# Binding the strand edge and adjacent helix of anti-sigma F factor

The binder covers a surface of anti-sigma F factor from Oceanobacillus iheyensis where an exposed beta strand lies beside a helix. The strand offers backbone hydrogen bonds, and both elements present hydrophobic side chains. The 73-residue minibinder meets them with a strand and a helix of its own.

Target sequence: MKNEMSLAFASVSENEAFARVAVASFITQLDPTMDELTEIKTVVSEAVTNSIIHGYHNEPHHKVYIECVLQDDEIEITIRDEGVGIKDIDEAREPLYTSKPELERSGMGFTIIENFMDSVEVISAPEKGTSVYMTKQLSKSKTVYN

Starting binder: LRPRDNFDDAEIIIEINVDGYTTTIYFDPEGNYLDIYYSLSSDSERLKALVSLLIFLFREFYSDKQVEVKRIN

In silico complex, binder last:
């Protein structure tokens, strides 16, 4: 059975702090490790902060949207804003964008997100907002042979 | 608590679907108060525990406000 949580909240840092813990609390249904919980909180924080700081320029009257879907020990997280978008999305989305130090210096944290999630897809265009789609398979569902 | 029949403009809206049961939580700060409204489609213990945890988090993260909670169904 698929369990889902969605959040829509005003673009202020207090709400980001709540949102990451709320998502982590919802995910405890799958008995993740503490490392997995910490990784998810970090990923949510980076993506939401990108929306607040880069998408909305710290203006507090916009909305950030989070959807979290739990199914078969897989976590799907989508974080969406309606902000200014990412100017050079092809560089930000590429599997090798971590080799672009100037993008990492922008402070958007995609390297961190890619390190912790199994898949990451970013859909964005100037003045069209940004959606970050992420998945992670929990370690308890992986088969290990000695 | 404000009288309301539409909560779509609340500052935080949370929708949860667990085991086919749903809840919606609306978080609406105003002045020194934090109004929390929630609805449950059933009395599932798992869903109720999650709602209680989220209300506890609201109190912790917004501790400068007086929290009032109302189940609206």
């Amino acid at each position: 059975m698929k369990n889902e949580m969605s959040l829509a909240f005003a673009s202020v840092s207090e709400n980001e702090a709540f949102a990451r813990v709320a998502v982590a609390s919802f995910i405890t249904q799958l008995d993740p490790t503490m490392d997995e919980l910490t990784e998810i909180k970090t990923v949510v924080s980076e993506a939401v902060t990108n929306s607040i700081i880069h998408g909305y320029h710290n203006e507090p009257h916009h909305k950030v949207y989070i959807e979290c879907v739990l199914q078969d020990d897989e976590i799907e997280i989508t974080i969406r804003d309606e902000g200014v978008g990412i100017k050079d999305i092809d560089e930000a989305r590429e599997p090798l964008y971590t080799s672009k130090p100037e993008l990492e210096r922008s402070g958007m944290g995609f390297t961190i997100i890619e390190n912790f999630m199994d898949s990451v897809e970013v859909i964005s265009a100037p003045e069209k907002g940004t959606s970050v789609y992420m998945t992670k398979q929990l370690s308890k569902s992986k088969t290990v042979y000695n | 608590l404000r009288p309301r029949d539409n909560f779509d403009d609340a500052e935080i809206i949370i929708e949860i679907n667990v085991d086919g049961y749903t809840t919606t939580i609306y978080f609406d700060p105003e002045g020194n108060y934090l109004d929390i409204y929630y609805s449950l489609s059933s009395d599932s213990e798992r869903l109720k525990a999650l709602v209680s945890l989220l209300i506890f988090l609201f109190r912790e993260f917004y501790s400068d406000k007086q929290v009032e909670v109302k189940r609206i169904n």

At the start, binder residues 11, 13, 15 and 17 pair with the target strand through their backbones. Between them, Ile12, Ile14 and Ile16 cover a patch formed by target Met5, Leu7, Phe9 and Phe18, while the binder helix lies along the target helix. All structures and binding effects here come from computation, not from experiments.

Each round makes several replacements in the running best, so explanations for individual residues are inferences. Residues belong to the binder unless marked as the target's.

## The paired strands and their surroundings

Round 1 changes Ile14 to Gln, Val18 to Ile and Phe58 to Leu, and predicted binding is greatly reduced. The model finds no reliable placement for this variant. Ile14 originally sits against target Met5, Leu7 and Phe18, where a polar amide would probably give up water without finding good hydrogen-bond partners.

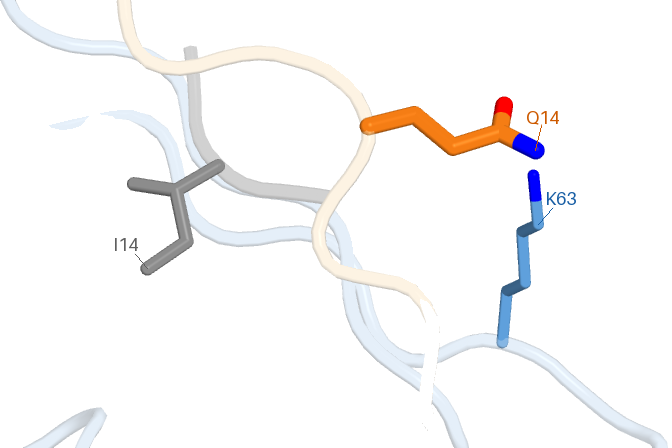
Ile14 to Gln with target Lys63, the old binder overlaid on the new pose; close-ups show old side chains in gray, new ones in orange and target residues in blue. Here and below, any dashes link polar atoms that lie close in one sampled model; the text counts only contacts that most of the models share.

Round 2 tries Ala10 to Gly, Ile14 to Arg and Phe58 to Leu. This variant is far less likely to bind, by the model, and its position on the target is again uncertain. A plausible cause is arginine's charge, which is costly to bury among the nonpolar neighbors of Ile14.

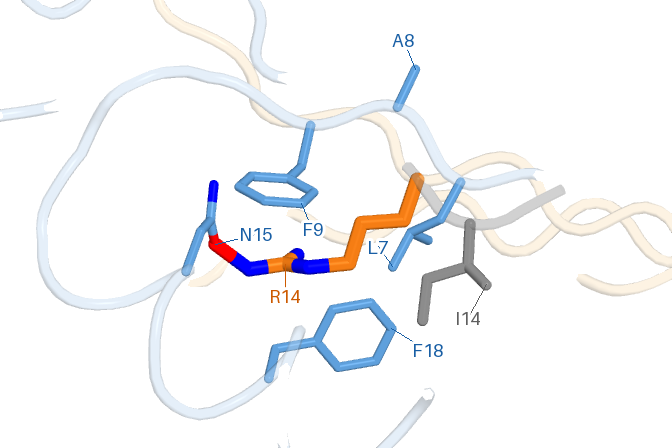
Ile14 to Arg near target Leu7, Phe9 and Phe18, with the old binder overlaid on the new pose.

In round 3, Glu15 to Thr, Asn32 to Gly and Leu50 to Gln are predicted to strengthen binding. Gln50 keeps leucine's contact with target Phe26 and adds a hydrogen bond to target Ser25, although Arg46 loses its bond to target Gln29. Thr15 retains the backbone pairing with target Ser6, and threonine generally suits strands. Position 32 has no lasting target contact either way. All three replacements enter the running best.

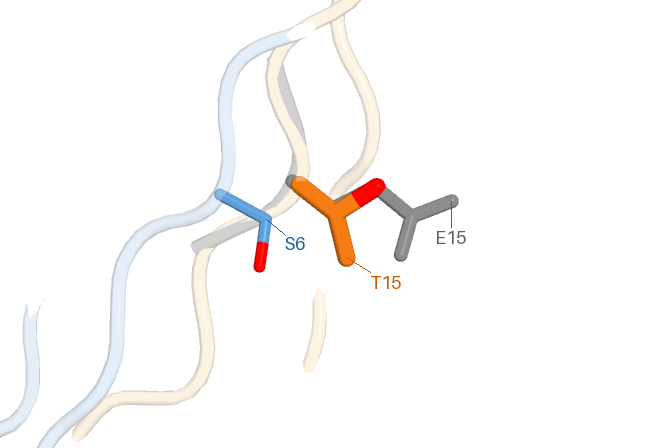
Glu15 to Thr beside target Ser6.

Round 4 brings Glu11 to Asp, Ile14 to Ala and Pro29 to Phe, and predicted affinity decreases sharply. Ala14 only grazes the target strand, suggesting that a methyl group cannot fill the space isoleucine leaves. Position 11 also loses its hydrogen bonds to target Ala10 and Asn15, while Phe29 finds no consistent partner.

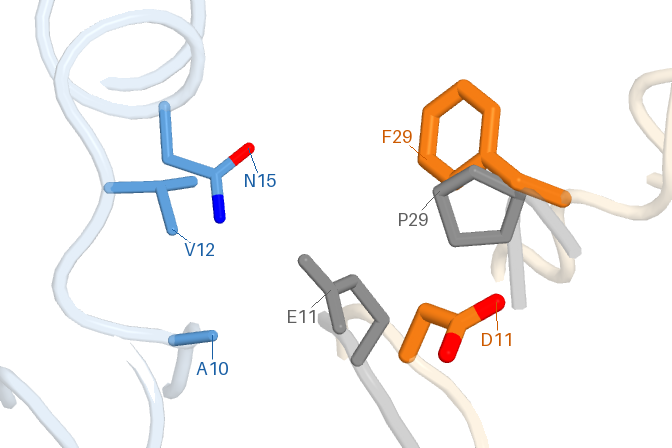
Glu11 to Asp and Pro29 to Phe, with target Ala10, Val12 and Asn15.

Round 5 combines Val18 to Asn, Asp19 to Asn and Leu57 to Phe, which the calculation disfavors. Phe57 keeps its contacts and adds target Ala22, but Asn18 loosens against target Asn3, and position 19 trades its backbone bond to that residue for contact with target Met1. Ile14 also loses target Leu7, and Gln50 loses target Ser25 and Phe26. The larger ring may be pushing the surfaces apart.

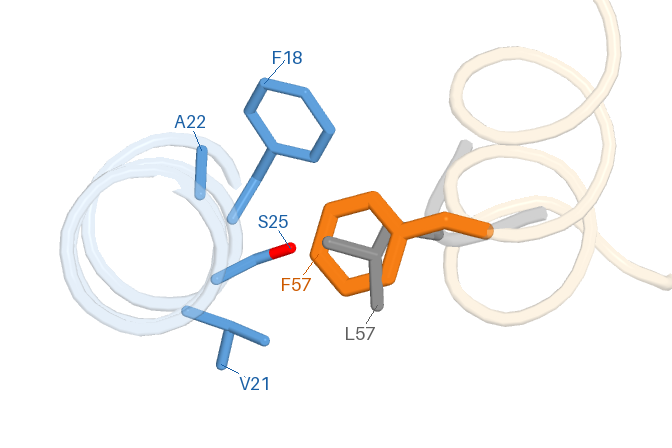
Leu57 to Phe among target Phe18, Val21, Ala22 and Ser25.

## The entrance to the binder strand

Round 6 changes Ala10 to Asp, Glu11 to Phe and Phe58 to Met, leaving predicted binding essentially unchanged. Positions 10 and 11 lose their hydrogen bonds, while Asp9 gains a salt bridge to target Lys63, which Phe7 now touches too. Met58 stays on target Phe18, though Ile12 and Tyr62 leave it. Gains and losses seem to cancel, and the running best stays.

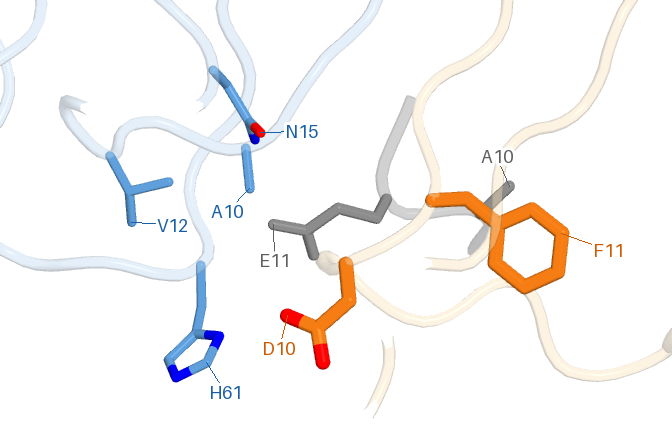
Glu11 to Phe and Ala10 to Asp, with target Ala10, Val12, Asn15 and His61.

In round 7, Glu11 to Leu, Ile14 to Asn and Gln50 to Ile are predicted to weaken binding severely. Asn14 still touches target Met5 and Leu7, but neither it nor Ile12 reaches target Phe18. Hydrogen bonds to target Ala10, Asn15 and Ser25 disappear as well. A short polar side chain in the hydrophobic center is a likely contributor.

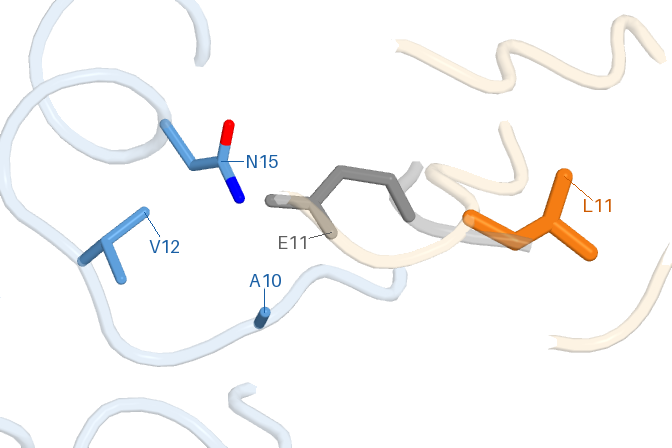
Glu11 to Leu near target Ala10, Val12 and Asn15.

Round 8 tries Glu11 to Asp, Gln50 to Ala and Phe58 to Leu, and predicted affinity increases. Asp11 preserves the bonds to target Ala10 and Asn15, and Leu58 still rests against target Phe18. Ala50 gives up glutamine's contacts, but Ile16 now reaches target Phe26, perhaps reflecting a closer fit. This becomes the running best. Asp11 and Leu58 previously appear only beside Ile14 replacements, which points toward position 14 as the source of those losses.

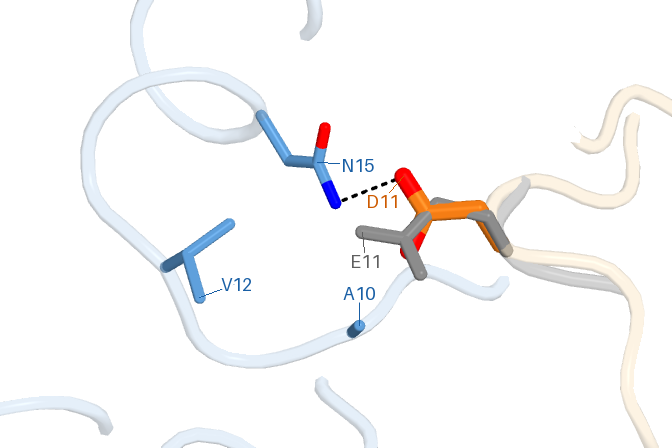
Glu11 to Asp near target Ala10, Val12 and Asn15.

## The helix face and the neighboring strand

Round 9 introduces Thr15 to His, Val18 to Thr and Leu57 to Tyr. The set is strongly disfavored by the calculation. His15 keeps the backbone pairing and Thr18 adds a hydrogen bond to target Asn3, but position 57 shifts from target Phe18 and Val21 to target Ser25. Ile12 and Ile16 each lose an aromatic partner too. As in round 5, a ring at 57 may be too bulky.

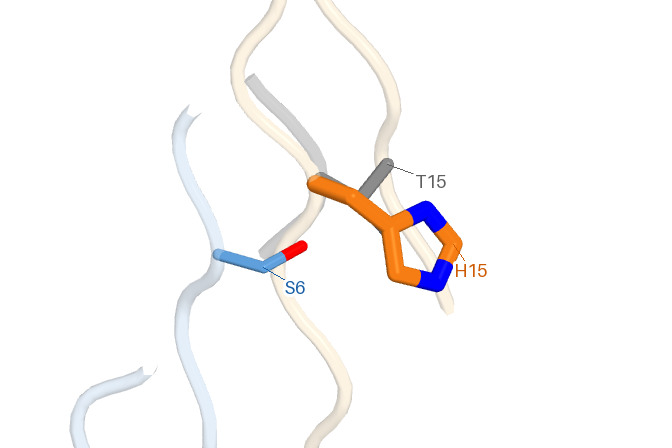
Thr15 to His beside target Ser6.

With Pro3 to Glu, Thr15 to Glu and Phe61 to Glu in round 10, predicted binding is much reduced. Glu3 has no stable target contact, and Glu15 pairs as before. Glu61 forms a salt bridge with target Arg20 but loses target Phe18, and its carboxylate lies by the nonpolar target Ala17 and Val21. The ion pair may not repay the cost of putting a charge there.

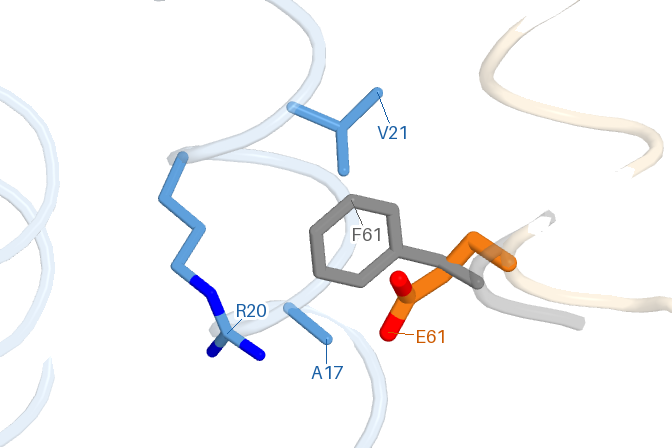
Phe61 to Glu with target Ala17, Arg20 and Val21, the old binder overlaid on the new pose.

Round 11 changes Ile13 to Val, Asp19 to Phe and Phe61 to Arg, making the design far less likely to bind, by the model. No dependable complex emerges, so the new contacts are unknown. Phe61's hydrophobic surroundings suggest that positive charge is unwelcome too, though the other replacements could contribute.

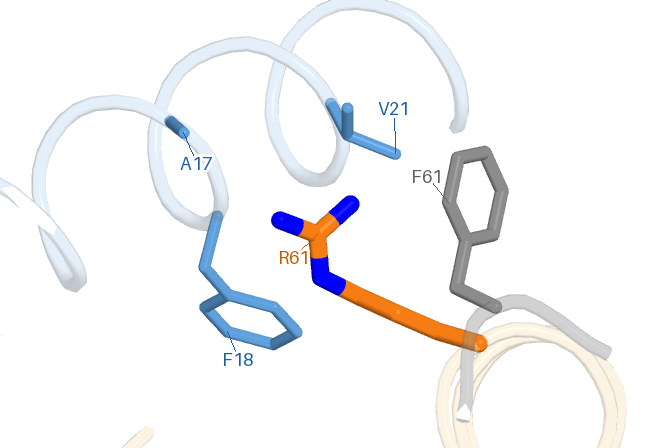
Phe61 to Arg with target Ala17, Phe18 and Val21, the old binder overlaid on the new pose.

## The hydrophobic core and its rim

In round 12, Ile14 to Leu, Thr15 to Glu and Arg59 to Lys are predicted to weaken binding. Glu15 keeps its backbone bond, and position 59 stays off the interface. Leu14 holds target Met5 and Leu7 but misses target Phe18, while Ile12 loses target Phe9 and Ile16 loses target Met5. Leucine matches isoleucine in size, so the position of the branch appears to matter.

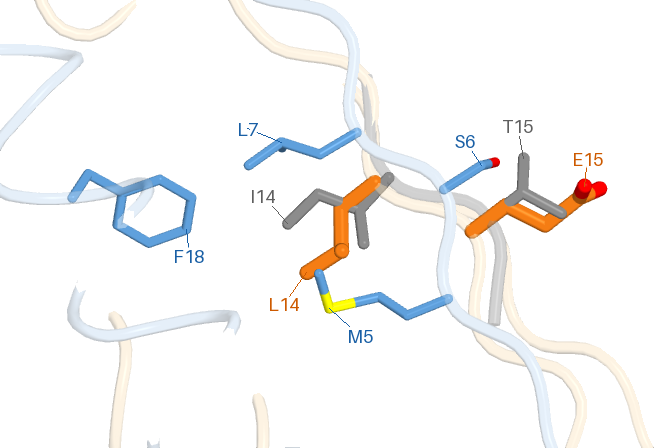
Ile14 to Leu and Thr15 to Glu, with target Met5, Ser6, Leu7 and Phe18.

Round 13 combines Ala10 to Val, Ile16 to Leu and Phe61 to Glu, and predicted affinity decreases steeply. Leu16 keeps isoleucine's partners, while Val10 loses the backbone bond to target Lys63. Glu61 retains only target Ala17, this time without a salt bridge, again suggesting that charge fits poorly here.

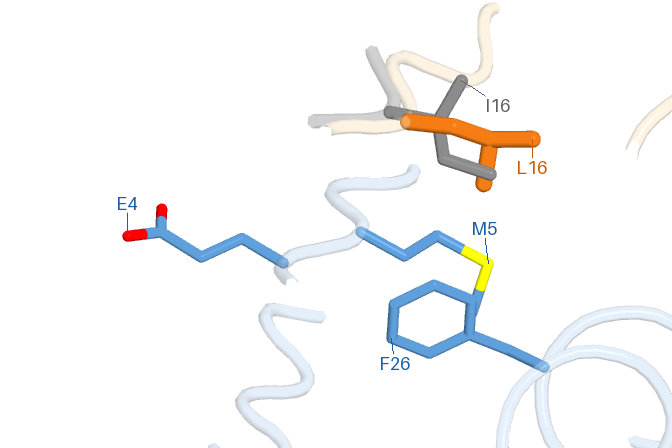
Ile16 to Leu near target Glu4, Met5 and Phe26.

Round 14 tries Ile16 to Leu, Val18 to Ile and Lys48 to Asp. Predicted binding is about the same, and the running best is retained. Leu16 still contacts target Met5 and Phe26, Ile18 adds target Phe26, and Asp48 stays clear of the target, while Ile12 and Leu54 lose some packing. The tolerance for Leu16 makes Glu61 the stronger suspect in round 13.

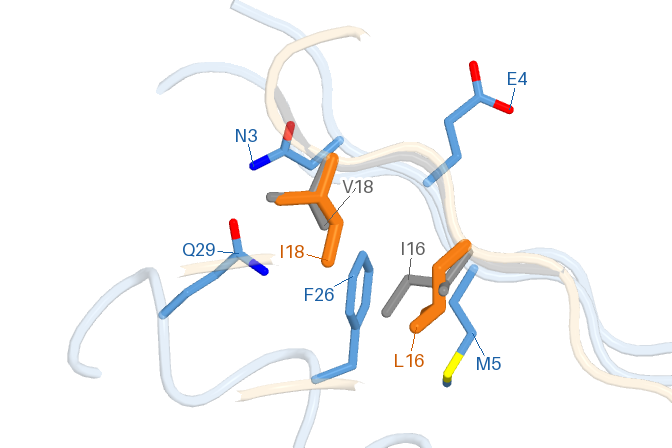
Ile16 to Leu and Val18 to Ile, with target Asn3, Met5, Phe26 and Gln29.

Round 15 brings Pro29 to Phe, Ala50 to Gln and Phe61 to Gln, and predicted binding is slightly improved. Gln61 keeps only target Val21, but Phe29 and Phe27 now meet target Phe18, possibly making up for the missing ring. Gln50 touches target Phe26 and hydrogen-bonds to target Gln29 and the backbone of target Ser25. Hydrogen bonds lost at positions 10 and 11 may limit the gain. The set is carried into the running best.

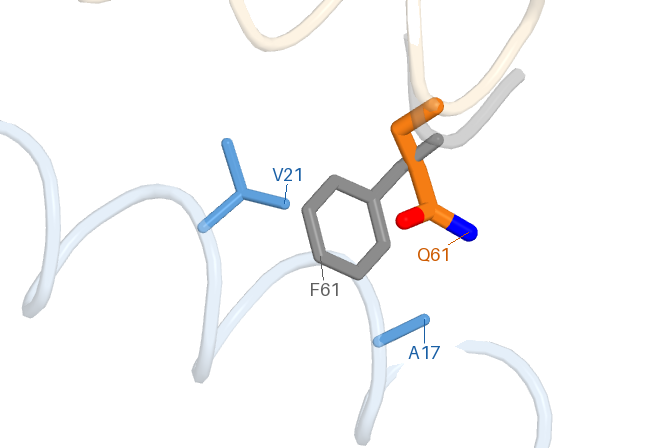
Phe61 to Gln with target Ala17 and Val21, the old binder overlaid on the new pose.

Round 16 changes Ile14 to Arg, Ile16 to Phe and Gln50 to Leu, which the calculation heavily disfavors. The binder cannot be placed with confidence. Charge at 14, extra bulk at 16 and removal of the hydrogen-bonding amide at 50 could all play a part.

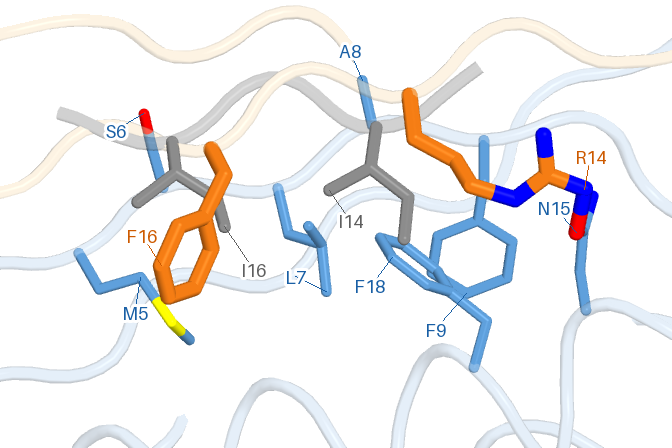
Ile14 to Arg and Ile16 to Phe near target Met5, Leu7, Phe9 and Phe18, with the old binder overlaid on the new pose.

## What this surface asks of a binder

The best design overall comes from round 15. Its interface is confidently modelled, and its predicted binding is far better than the starting binder's.

Final binder: LRPRDNFDDADIIITINVDGYTTTIYFDFEGGYLDIYYSLSSDSERLKAQVSLLIFLLREQYSDKQVEVKRIN

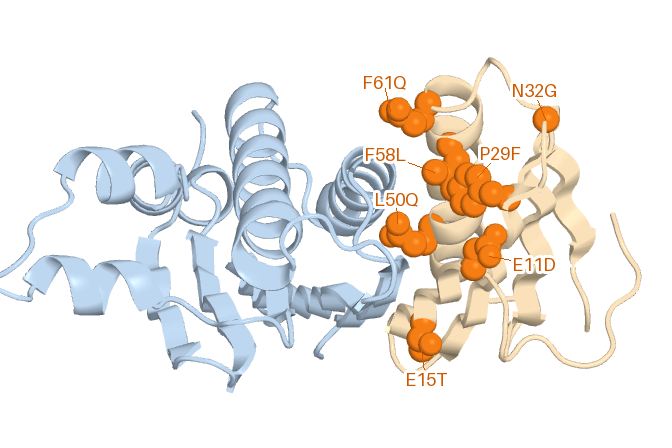
The final complex, with the target in pale blue, the binder in pale orange and side chains that differ from the start as orange spheres.

The predictions favor a binder strand that pairs with target Glu4 and Ser6 and lays branched hydrophobic side chains across target Met5, Leu7, Phe9, Phe18 and Phe26. Isoleucine at 14 is the clearest preference: every set that replaces it fares worse, even with leucine. Ile12 and Ile16 flank it, with leucine apparently tolerated at 16 and either valine or isoleucine at 18. The hydrogen bonds at positions 10 and 11 seem dispensable.

On the helix side, the favored design surrounds target Phe18 with Ile12, Ile14, Phe27, Phe29, Leu58 and Tyr62. Leucines 53, 54 and 57 cover target Ser25, while Arg46 and Gln50 hydrogen-bond to target Gln29, although alanine also serves at 50. Position 61 accepts phenylalanine, or neutral glutamine in the company of Phe29 and Gln50.

With the caution that no replacement is tested alone, the predictions argue against small, polar or charged residues at 14, aromatic rings at 57, and charge of either sign at 61.